The target is a UPF0223 family protein from Acholeplasmatales, and the sequence shown may be a single domain of it. The binder is a nanobody, a small single-domain antibody that grips mostly through three loops, CDR1 to CDR3.

Target: MKNKNYDIDFELFTVEEVVKIVGFFKLIEDAKTKRIDKDLLIRKYKEYRSIINSIALEKKYDRMLYEKSGVSIYHTIKNLH
Starting nanobody, the first baseline: EVQLVESGGGLVQTGGSLRLSCTASGSTSNLLWMGWYRQVPGTQYELVAGIRRSGRITYEDSVKGRFTISRDNAKNTLYLQMNSLKPEDTGMYYCAGLLRSTFELSWGQGTQVTVSS

Co-folded model of the target and the binder:
């Protein structure tokens, strides 16, 4: 069975920030198979981006999540209407 | 798997002291960070103090200078020395540990701290 652990740059963030980052990843993963409140997803995305505060890290974590779970943060958010 | 067991809570007068203990068991090498949270009546959970595996310590502003977090690695035990206690410190205190494998918090059962006027 493949290891499904997240790969996060823990030393860059406070513990509370890490918990929020992982919470957002799980919400994106849940959106693959469930209806998720659009307003909640947008709010959590904005929170996530403010924590990460780096386009390079956003790209890194988008690739990481796609490799782990088959979902893209970018596409999930872009497909909201 | 990590289990966290807290002790040391109780009733104390304003200005008094308590020492909380949290003993970790199981896969304790998987802990990146340990800390104390509290839930004060009418509020959400707040981080009180924490210590990273590296030894870096963080305190909430309202407890700085009064509370001291420390760790005994040989006993897998986290301590919170609480001095100069105030009624606003009253609440349920939880030990928490951040797991490297999941980046999720593991929680103890909580221990009540009550500070009387």
């Amino acid at each position: 069975m493949k290891n499904k652990n997240y790969d996060i740059d823990f030393e860059l963030f406070t513990v509370e920030e890490v918990v929020k980052i992982v919470g957002f990843f799980k919400l994106i993963e849940d959106a693959k198979t469930k209806r998720i409140d659009k307003d909640l997803l947008i709010r959590k995305y904005k929170e996530y981006r403010s924590i990460i505060n780096s386009i390079a890290l956003e790209k890194k974590y988008d690739r990481m999540l796609y490799e782990k779970s088959g979902v893209s943060i970018y596409h999930t958010i872009k497909n909201l209407h | 798997e990590v289990q966290l067991v807290e002790s040391g809570g109780g009733l104390v007068q304003t200005g008094g002291s308590l020492r909380l203990s949290c003993t970790a068991s199981g896969s304790t090498s998987n802990l990146l960070w340990m800390g104390w949270y509290r839930q004060v009546p009418g509020t959400q959970y707040e981080l009180v103090a924490g210590i990273r595996r590296s030894g870096r310590i963080t305190y909430e502003d309202s407890v700085k200078g009064r509370f001291t977090i420390s760790r005994d690695n040989a006993k897998n035990t986290l301590y919170l020395q609480m001095n100069s206690l105030k009624p606003e410190d009253t609440g349920m205190y939880y030990c928490a540990g951040l797991l490297r494998s999941t980046f999720e918090l593991s929680w103890g059962q909580g221990t009540q701290v009550t500070v009387s006027s």

Residue numbers simply count along each chain as shown. The site on the target is largely greasy. Its helices supply Phe10, Val15, Val18, Val19 and Val22, its strands add Tyr6 and Ile8, and Phe13 sits in a loop. Charge lies around this patch: Glu11, Glu16 and Lys26 in helices and Lys4 in a loop, near the polar loop residue Asn5. Structures and binding effects alike are computed here; no experiment stands behind them.

## Variant 1: W33L and F103Y

Q: In CDR1, the binder's Trp33 packs against the target's Val15. In CDR3, its Phe103 fills a pocket lined by the target's Tyr6, Ile8, Phe10, Val18 and Val22. W33L swaps a large aromatic for a smaller aliphatic chain, and F103Y adds a hydroxyl to the ring. How does the pair affect binding?

A: The variant is predicted to impair binding strongly, so the baseline stays. The model settles on no reliable placement, and new contacts can't be read. Lost bulk at 33 and a polar group in a greasy pocket may both matter, but the pair doesn't separate them.

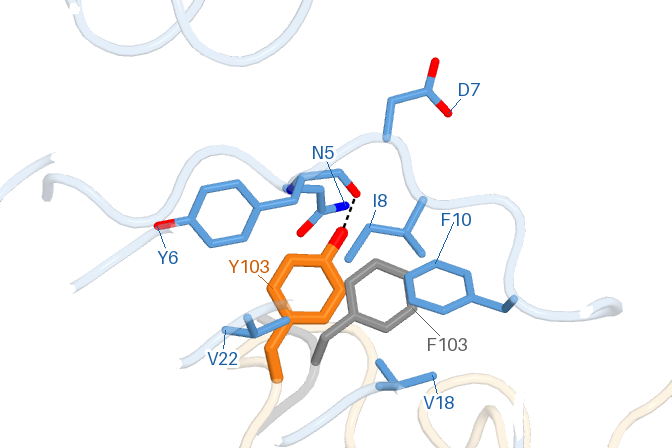
F103Y in close-up, with the old side chain gray, the new one orange and the target's residues, including Tyr6, Ile8, Phe10, Val18 and Val22, blue. Only one of the repeated predictions is pictured each time, with dashes for its possible hydrogen bonds; a bond that most other predictions lack is treated as absent in the text.

## Variant 2: S101T and F103R

Q: The binder's Ser101, in CDR3, uses its backbone to hydrogen-bond the target's Asn5. Phe103 is again the residue buried among Tyr6, Ile8, Phe10, Val18 and Val22 of the target. What happens when S101T adds a methyl group and F103R brings in a long, charged chain?

A: This variant is predicted to impair binding, though less severely than the one before, and the baseline is kept. The interface is not modelled with confidence. A likely factor is the positive charge of arginine, which suits a greasy pocket poorly; the share due to S101T is unknown.

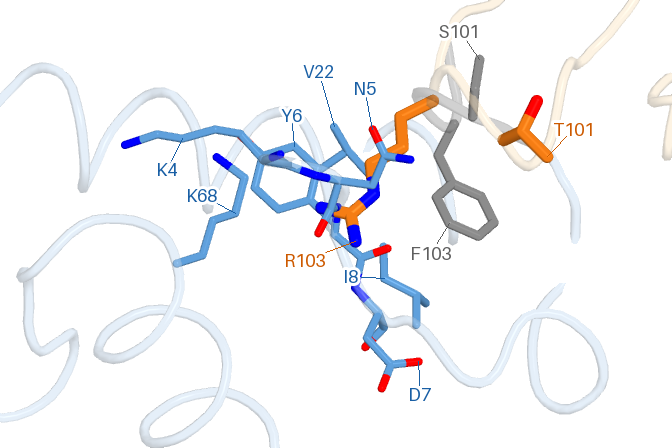
F103R and S101T laid onto the earlier design's pose, near the target's Asn5, Tyr6, Ile8 and Val22.

## Variant 3: R52N and L98P

Q: In CDR2, the binder's Arg52 packs on the target's Phe10, forms a salt bridge with Glu11 and hydrogen-bonds the backbone of Phe13. Leu98, in CDR3, packs on the target's Phe10 and Val15. R52N shortens the first chain and removes its charge, while L98P puts in a rigid proline. Is binding helped or hurt?

A: Binding is predicted to be strongly impaired, and the baseline is unchanged. No trustworthy arrangement emerges for either new residue. Asparagine has no charge with which to answer Glu11, and proline restricts the loop's backbone, so either mutation could contribute.

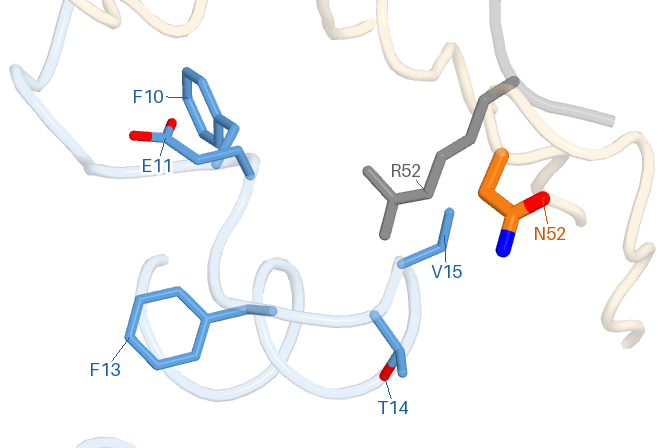
R52N in close-up, with the target's Phe10, Glu11, Phe13 and Val15.

## Variant 4: F103L and L105I

Q: Two greasy CDR3 residues of the binder change to other greasy ones. Phe103 sits against the target's Tyr6, Ile8, Phe10, Val18 and Val22, and Leu105 packs on the target's Val19. Do F103L and L105I preserve the interface?

A: The model expects not: the variant is predicted to impair binding strongly, and the baseline holds. Its contacts are left unresolved. Leucine is smaller than phenylalanine and has no ring, which may leave the pocket underfilled, but L105I changes at the same time and its part is unclear.

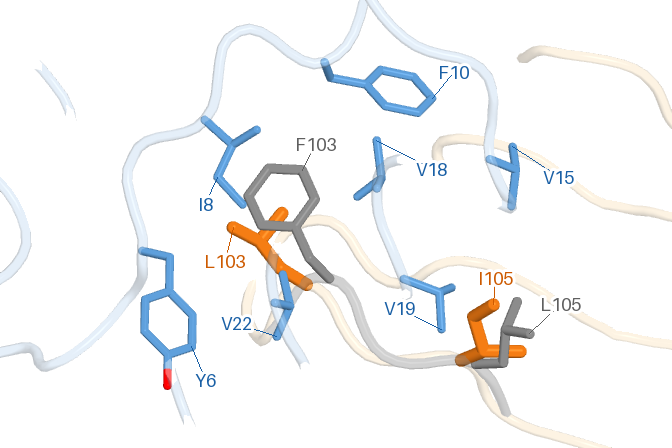
F103L and L105I laid onto the earlier design's pose, with the target's Tyr6, Phe10, Val18, Val19 and Val22.

## Variant 5: L32N and L98D

Q: The binder's Leu32, in CDR1, packs on the target's Phe10, and Leu98, in CDR3, covers both Phe10 and Val15. L32N makes the first position polar, and L98D makes the second negatively charged. What does this do to binding?

A: It is predicted to impair binding strongly, leaving the baseline in place. The model can't position the altered loops dependably. Polar and charged groups are poor partners for phenylalanine and valine, a plausible reason for the loss, though the two mutations are not tested apart.

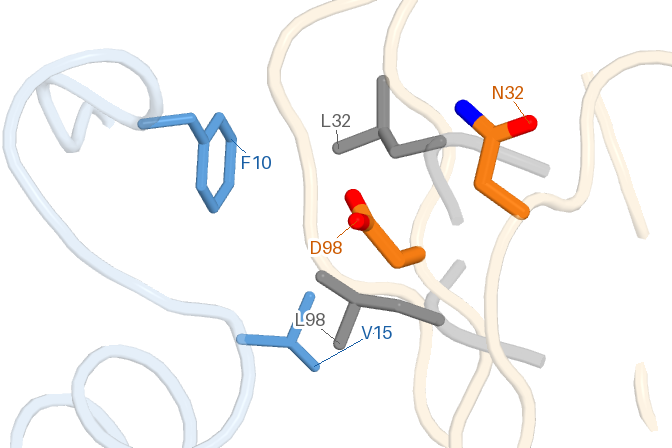
L98D and L32N in close-up, beside the target's Phe10 and Val15.

## Variant 6: L32G

Q: Here one position changes alone. The binder's Leu32 packs on the target's Phe10, and L32G takes the whole side chain away. How much does that matter?

A: A great deal, by this prediction: the variant is predicted to impair binding strongly, and the baseline remains. The computed pose is too uncertain to show what Gly32 does. With no side chain, glycine can't offer Phe10 the greasy surface that leucine did, which probably explains the drop.

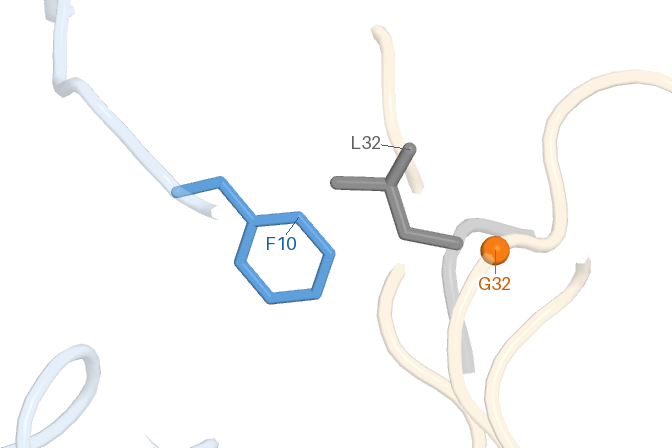
L32G laid onto the earlier design's pose, with the target's Phe10.

## Variant 7: L32F

Q: The same binder residue, Leu32 against the target's Phe10, now gets larger instead of smaller. L32F keeps the position greasy and adds an aromatic ring. Does the extra surface pay off?

A: No; binding is again predicted to be strongly impaired, and the baseline carries on. There is no dependable view of Phe32 at the interface. Greasiness is retained, so the likelier problem is size: the ring may be too bulky for the space that leucine occupies.

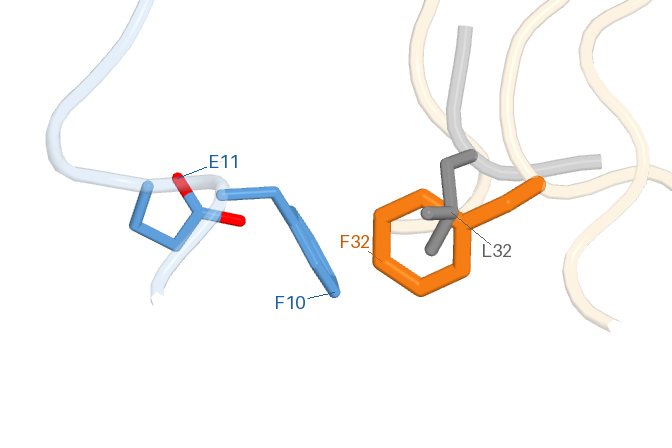
L32F in close-up, with the target's Phe10 and Glu11.

## Variant 8: S101N and E104R

Q: In the binder's CDR3, Ser101 hydrogen-bonds the target's Asn5 through its backbone, and Glu104 both packs on and forms a salt bridge with the target's Lys26. S101N enlarges the first side chain, while E104R reverses the charge at the second. What follows?

A: The variant is predicted to impair binding strongly, so the baseline does not move. The new contacts remain undefined. Arginine and Lys26 are both positive and should repel each other, a probable contributor, but S101N may also play a part.

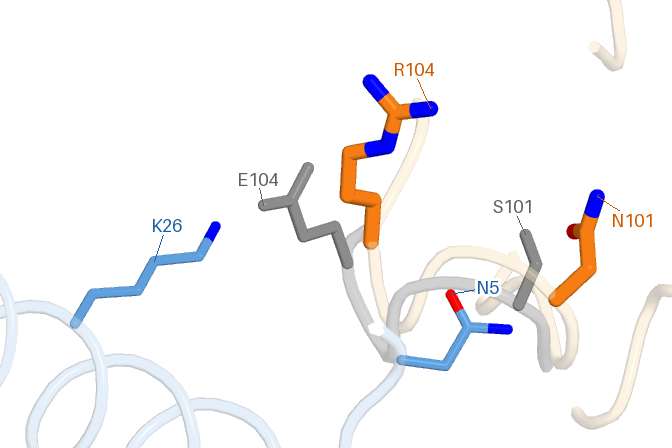
E104R and S101N laid onto the earlier design's pose, with the target's Asn5 and Lys26.

## Variant 9: S101G

Q: The binder's Ser101 is changed by itself. Its listed contact, the hydrogen bond to the target's Asn5, comes from the backbone and not the side chain. What does S101G, which removes that side chain, do to binding?

A: It is predicted to improve binding, and the variant becomes the new baseline. Gly101 now makes a backbone-to-backbone hydrogen bond with the target's Tyr6 in place of the one to Asn5. Glycine's backbone is more flexible than serine's, which may let the loop settle into this pairing.

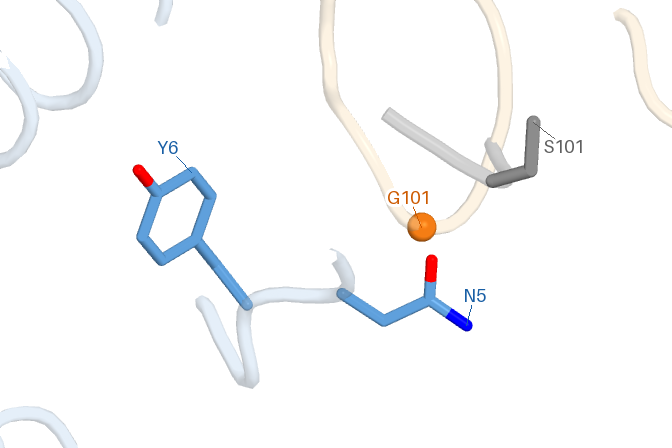
S101G in close-up, with the target's Asn5 and Tyr6.

## Variant 10: F103L

Q: On the baseline carrying Gly101, the binder's Phe103 still packs on the target's Tyr6, Ile8, Phe10, Val18 and Val22. F103L now appears without a partner. Can leucine stand in for phenylalanine?

A: Apparently not: this single mutation is predicted to impair binding strongly, and the baseline is retained. No firm pose shows where Leu103 goes. Both residues are greasy, so leucine's smaller size and missing ring are the likely shortcomings.

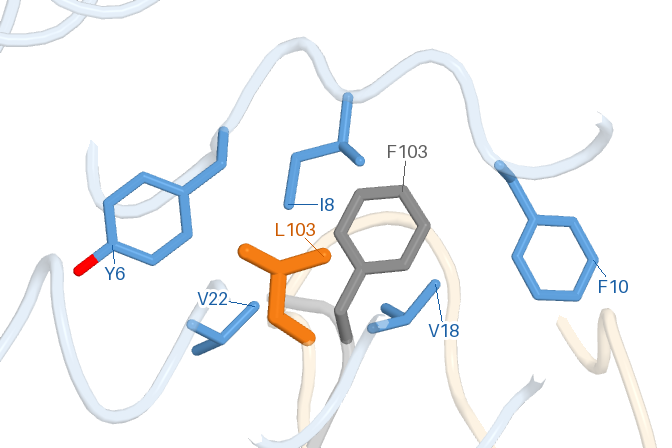
F103L laid onto the earlier design's pose, with the target's Tyr6, Ile8, Phe10, Val18 and Val22.

## Variant 11: L32M and F103L

Q: F103L returns, again in the pocket formed by the target's Tyr6, Ile8, Phe10, Val18 and Val22. This time L32M accompanies it, replacing the binder's leucine on the target's Phe10 with a longer, flexible chain. Does the combination fare differently?

A: It does not; binding is predicted to be strongly impaired, and the baseline is untouched. The modelled interface is once more unreliable. F103L alone has already proved costly in the predictions, so the pair shows only that Met32 doesn't make up for it, not what Met32 does by itself.

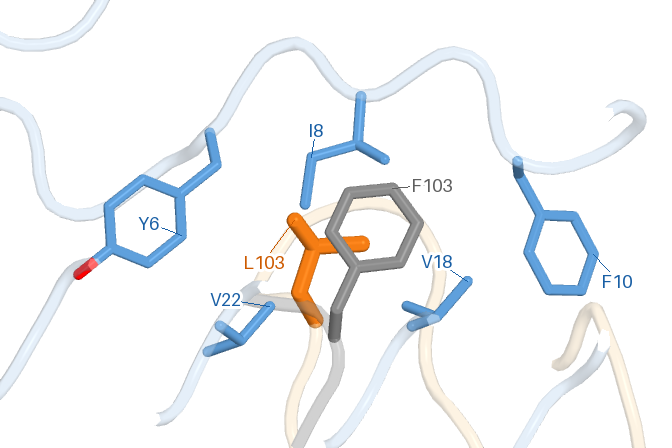
F103L laid onto the earlier design's pose, with the target's Tyr6, Ile8, Phe10, Val18 and Val22.

## Variant 12: L98V and L105A

Q: Two leucines in the binder's CDR3 are trimmed. Leu98 packs on the target's Phe10 and Val15, and Leu105 packs on Val19. L98V and L105A keep both positions nonpolar but shorten them. Is the greasy character enough?

A: Not for this pair, which is predicted to impair binding strongly; the baseline stands. Where the shorter chains end up is not clear from the model. Less greasy surface for the target's Phe10, Val15 and Val19 is a reasonable explanation, without showing which trim costs more.

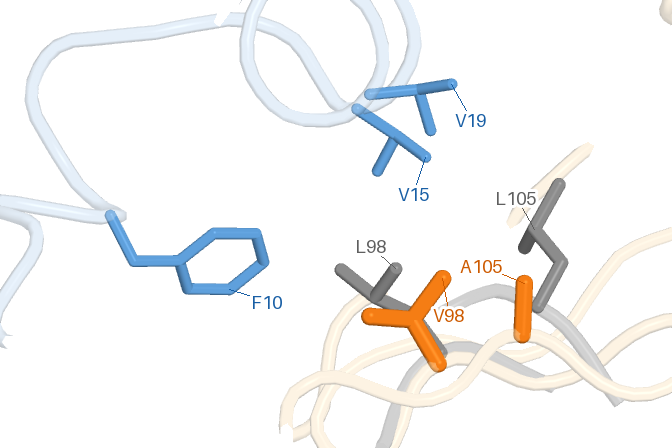
L98V and L105A laid onto the earlier design's pose, with the target's Phe10, Val15 and Val19.

## Variant 13: R52K and L105R

Q: In the current baseline, the binder's Arg52 packs on the target's Phe10 and hydrogen-bonds the backbone of Phe13, while Leu105 packs on Val19. R52K exchanges one positive residue for another, and L105R replaces a greasy chain with a long, charged one. Which way does binding go?

A: The variant is predicted to improve binding and becomes the baseline. Lys52 still packs on Phe10 and hydrogen-bonds the backbone of both Phe10 and Phe13. Arg105 keeps the packing on Val19 and adds a salt bridge with the target's Glu16, and the binder's Trp33 now reaches Phe10 as well. The opposite charges of Arg105 and Glu16 offer a likely reason, but the gain belongs to the pair.

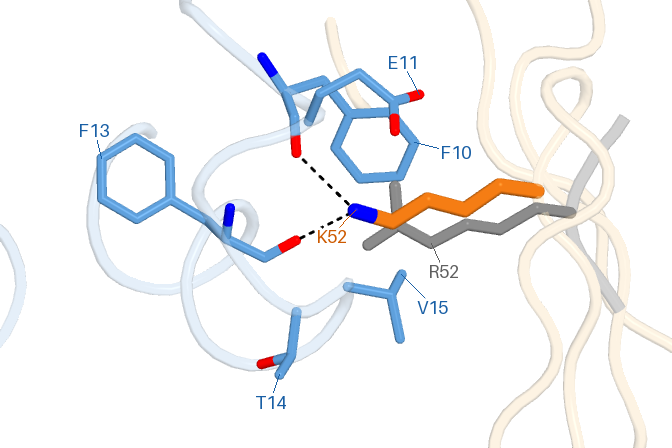
R52K in close-up, with the target's Phe10, Glu11, Phe13 and Val15.

## Variant 14: S54Y and R105N

Q: The binder's Ser54, in CDR2, hydrogen-bonds the target's Glu11. Arg105, in CDR3, forms the salt bridge with Glu16 and packs on Val19. S54Y introduces a large aromatic side chain, and R105N a short, uncharged one. What is the effect?

A: Binding is predicted to be strongly impaired, and the baseline is kept. The model commits to no clear set of contacts. Asparagine can't form a salt bridge with Glu16, and tyrosine is far bulkier than serine; either change could be responsible.

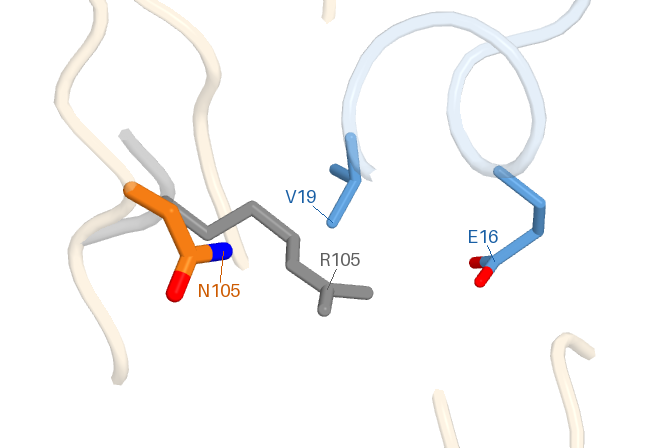
R105N laid onto the earlier design's pose, with the target's Glu16 and Val19.

## Variant 15: W33S

Q: The binder's Trp33, in CDR1, now packs on both Phe10 and Val15 of the target. W33S, made alone, puts a small polar residue there. How does the interface respond?

A: Poorly, in the prediction: the variant is predicted to impair binding strongly, so the baseline persists. Ser33 has no contacts that can be trusted. It is much smaller than tryptophan and polar too, so it probably can't cover the greasy surface of Phe10 and Val15.

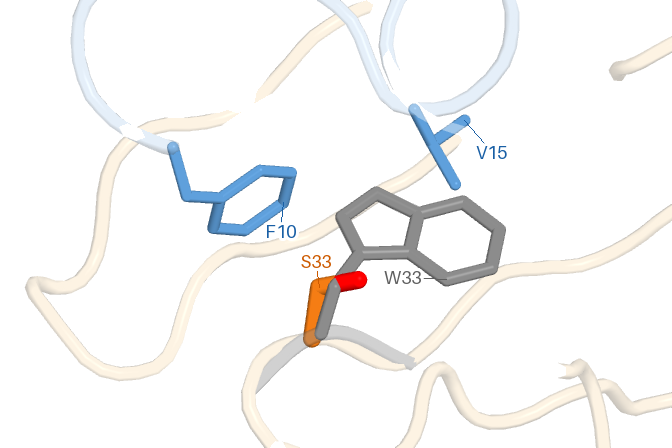
W33S laid onto the earlier design's pose, with the target's Phe10 and Val15.

## Variant 16: L32I and L98M

Q: Two greasy binder residues are exchanged for greasy ones of similar size. Leu32 packs on the target's Phe10, and Leu98 on Phe10 and Val15. L32I changes the branching of the side chain, while L98M brings a longer, unbranched one. Does this help?

A: Yes, the pair is predicted to improve binding, and it supplies the new baseline. Ile32 keeps its packing on Phe10. Met98 holds on to Phe10 and Val15 and also reaches the target's Val18. That added greasy contact may explain the gain, although the two mutations are not scored separately.

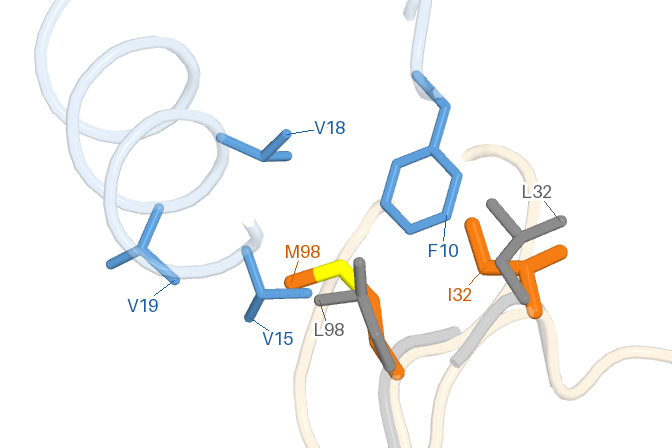
L98M and L32I in close-up, with the target's Phe10, Val15, Val18 and Val19.

## Variant 17: G101K and E104M

Q: In the binder's CDR3, Gly101 pairs backbone to backbone with the target's Tyr6, and Glu104 forms a salt bridge with Lys26. G101K installs a long, charged side chain, and E104M removes a negative charge. What becomes of binding?

A: The variant is predicted to impair binding strongly, and the baseline survives. The new side chains have no well-defined modelled positions. Methionine can't form a salt bridge with Lys26, which may account for part of the loss, but the effect of Lys101 can't be told apart from it.

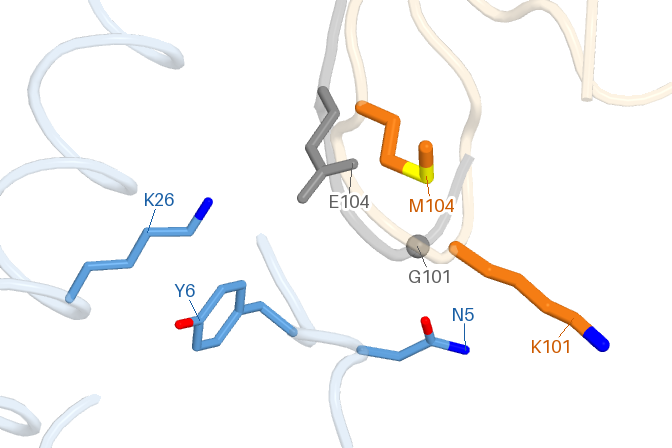
E104M and G101K laid onto the earlier design's pose, with the target's Asn5, Tyr6 and Lys26.

## Variant 18: I32F and W33A

Q: Neighbouring CDR1 residues of the binder change together. Ile32 packs on the target's Phe10, and Trp33 on Phe10 and Val15. I32F enlarges one side chain, and W33A cuts the other down to a methyl group. Can one offset the other?

A: The prediction says no: binding is strongly impaired, and the baseline stays as it is. The variant's contacts can't be assigned with any assurance. Alanine offers far less surface than tryptophan, and phenylalanine may again be too large at 32, though their shares are not separated.

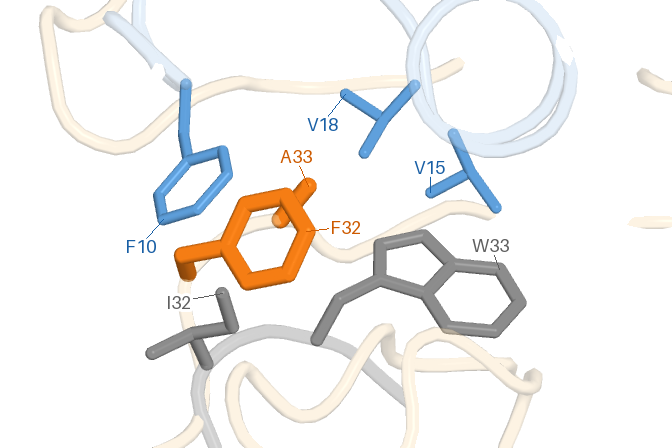
I32F and W33A in close-up, with the target's Phe10, Val15 and Val18.

## The best design and what this target wants

The overall best is the baseline left by L32I with L98M. It differs from the starting nanobody by L32I, R52K, L98M, S101G and L105R, and it is predicted to bind far better than the start, with a confidently modelled interface.

Final nanobody: EVQLVESGGGLVQTGGSLRLSCTASGSTSNLIWMGWYRQVPGTQYELVAGIKRSGRITYEDSVKGRFTISRDNAKNTLYLQMNSLKPEDTGMYYCAGMLRGTFERSWGQGTQVTVSS

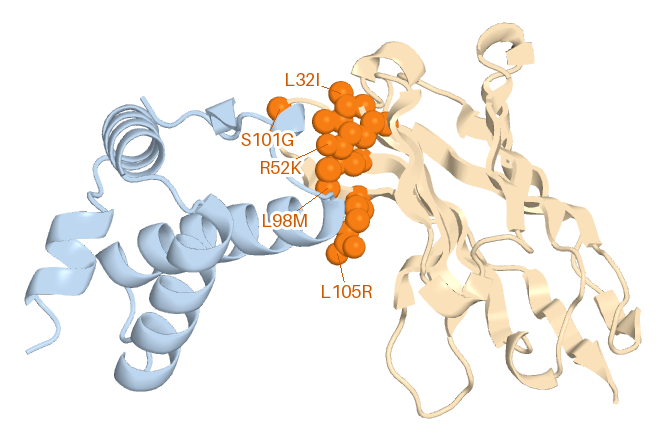
The whole final complex, with the target pale blue, the binder pale orange and the side chains that differ from the start shown as orange spheres.

The predictions favor a greasy core ringed by matched charges. At the centre, binder position 103 wants phenylalanine for the pocket of Tyr6, Ile8, Phe10, Val18 and Val22; leucine alone is predicted to be costly, and tyrosine and arginine fare badly in pairs. Position 33 favors tryptophan over Phe10 and Val15, and serine alone is a poor substitute. Position 32 calls for a mid-sized aliphatic chain, leucine or isoleucine, with glycine too small and phenylalanine probably too big. Position 98 suits leucine or methionine, while the proline, aspartate and valine variants all lose ground, each with a second mutation present.

Around that core, glycine is favored at 101, where the backbone pairs with Tyr6. A positive residue at 52 can pack on Phe10 and hydrogen-bond the backbone nearby. Arginine at 105 can meet Glu16 while still packing on Val19, and glutamate at 104 answers Lys26. The evidence for 52, 104 and 105 comes only from paired mutations, so it is less firm. Two unchanged polar contacts also deserve keeping: the binder's Ser54 with Glu11, and its framework Tyr37 with Glu16.

What to avoid, then, is polarity or lost bulk against the greasy patch, oversized side chains at 32, and a positive charge facing Lys26.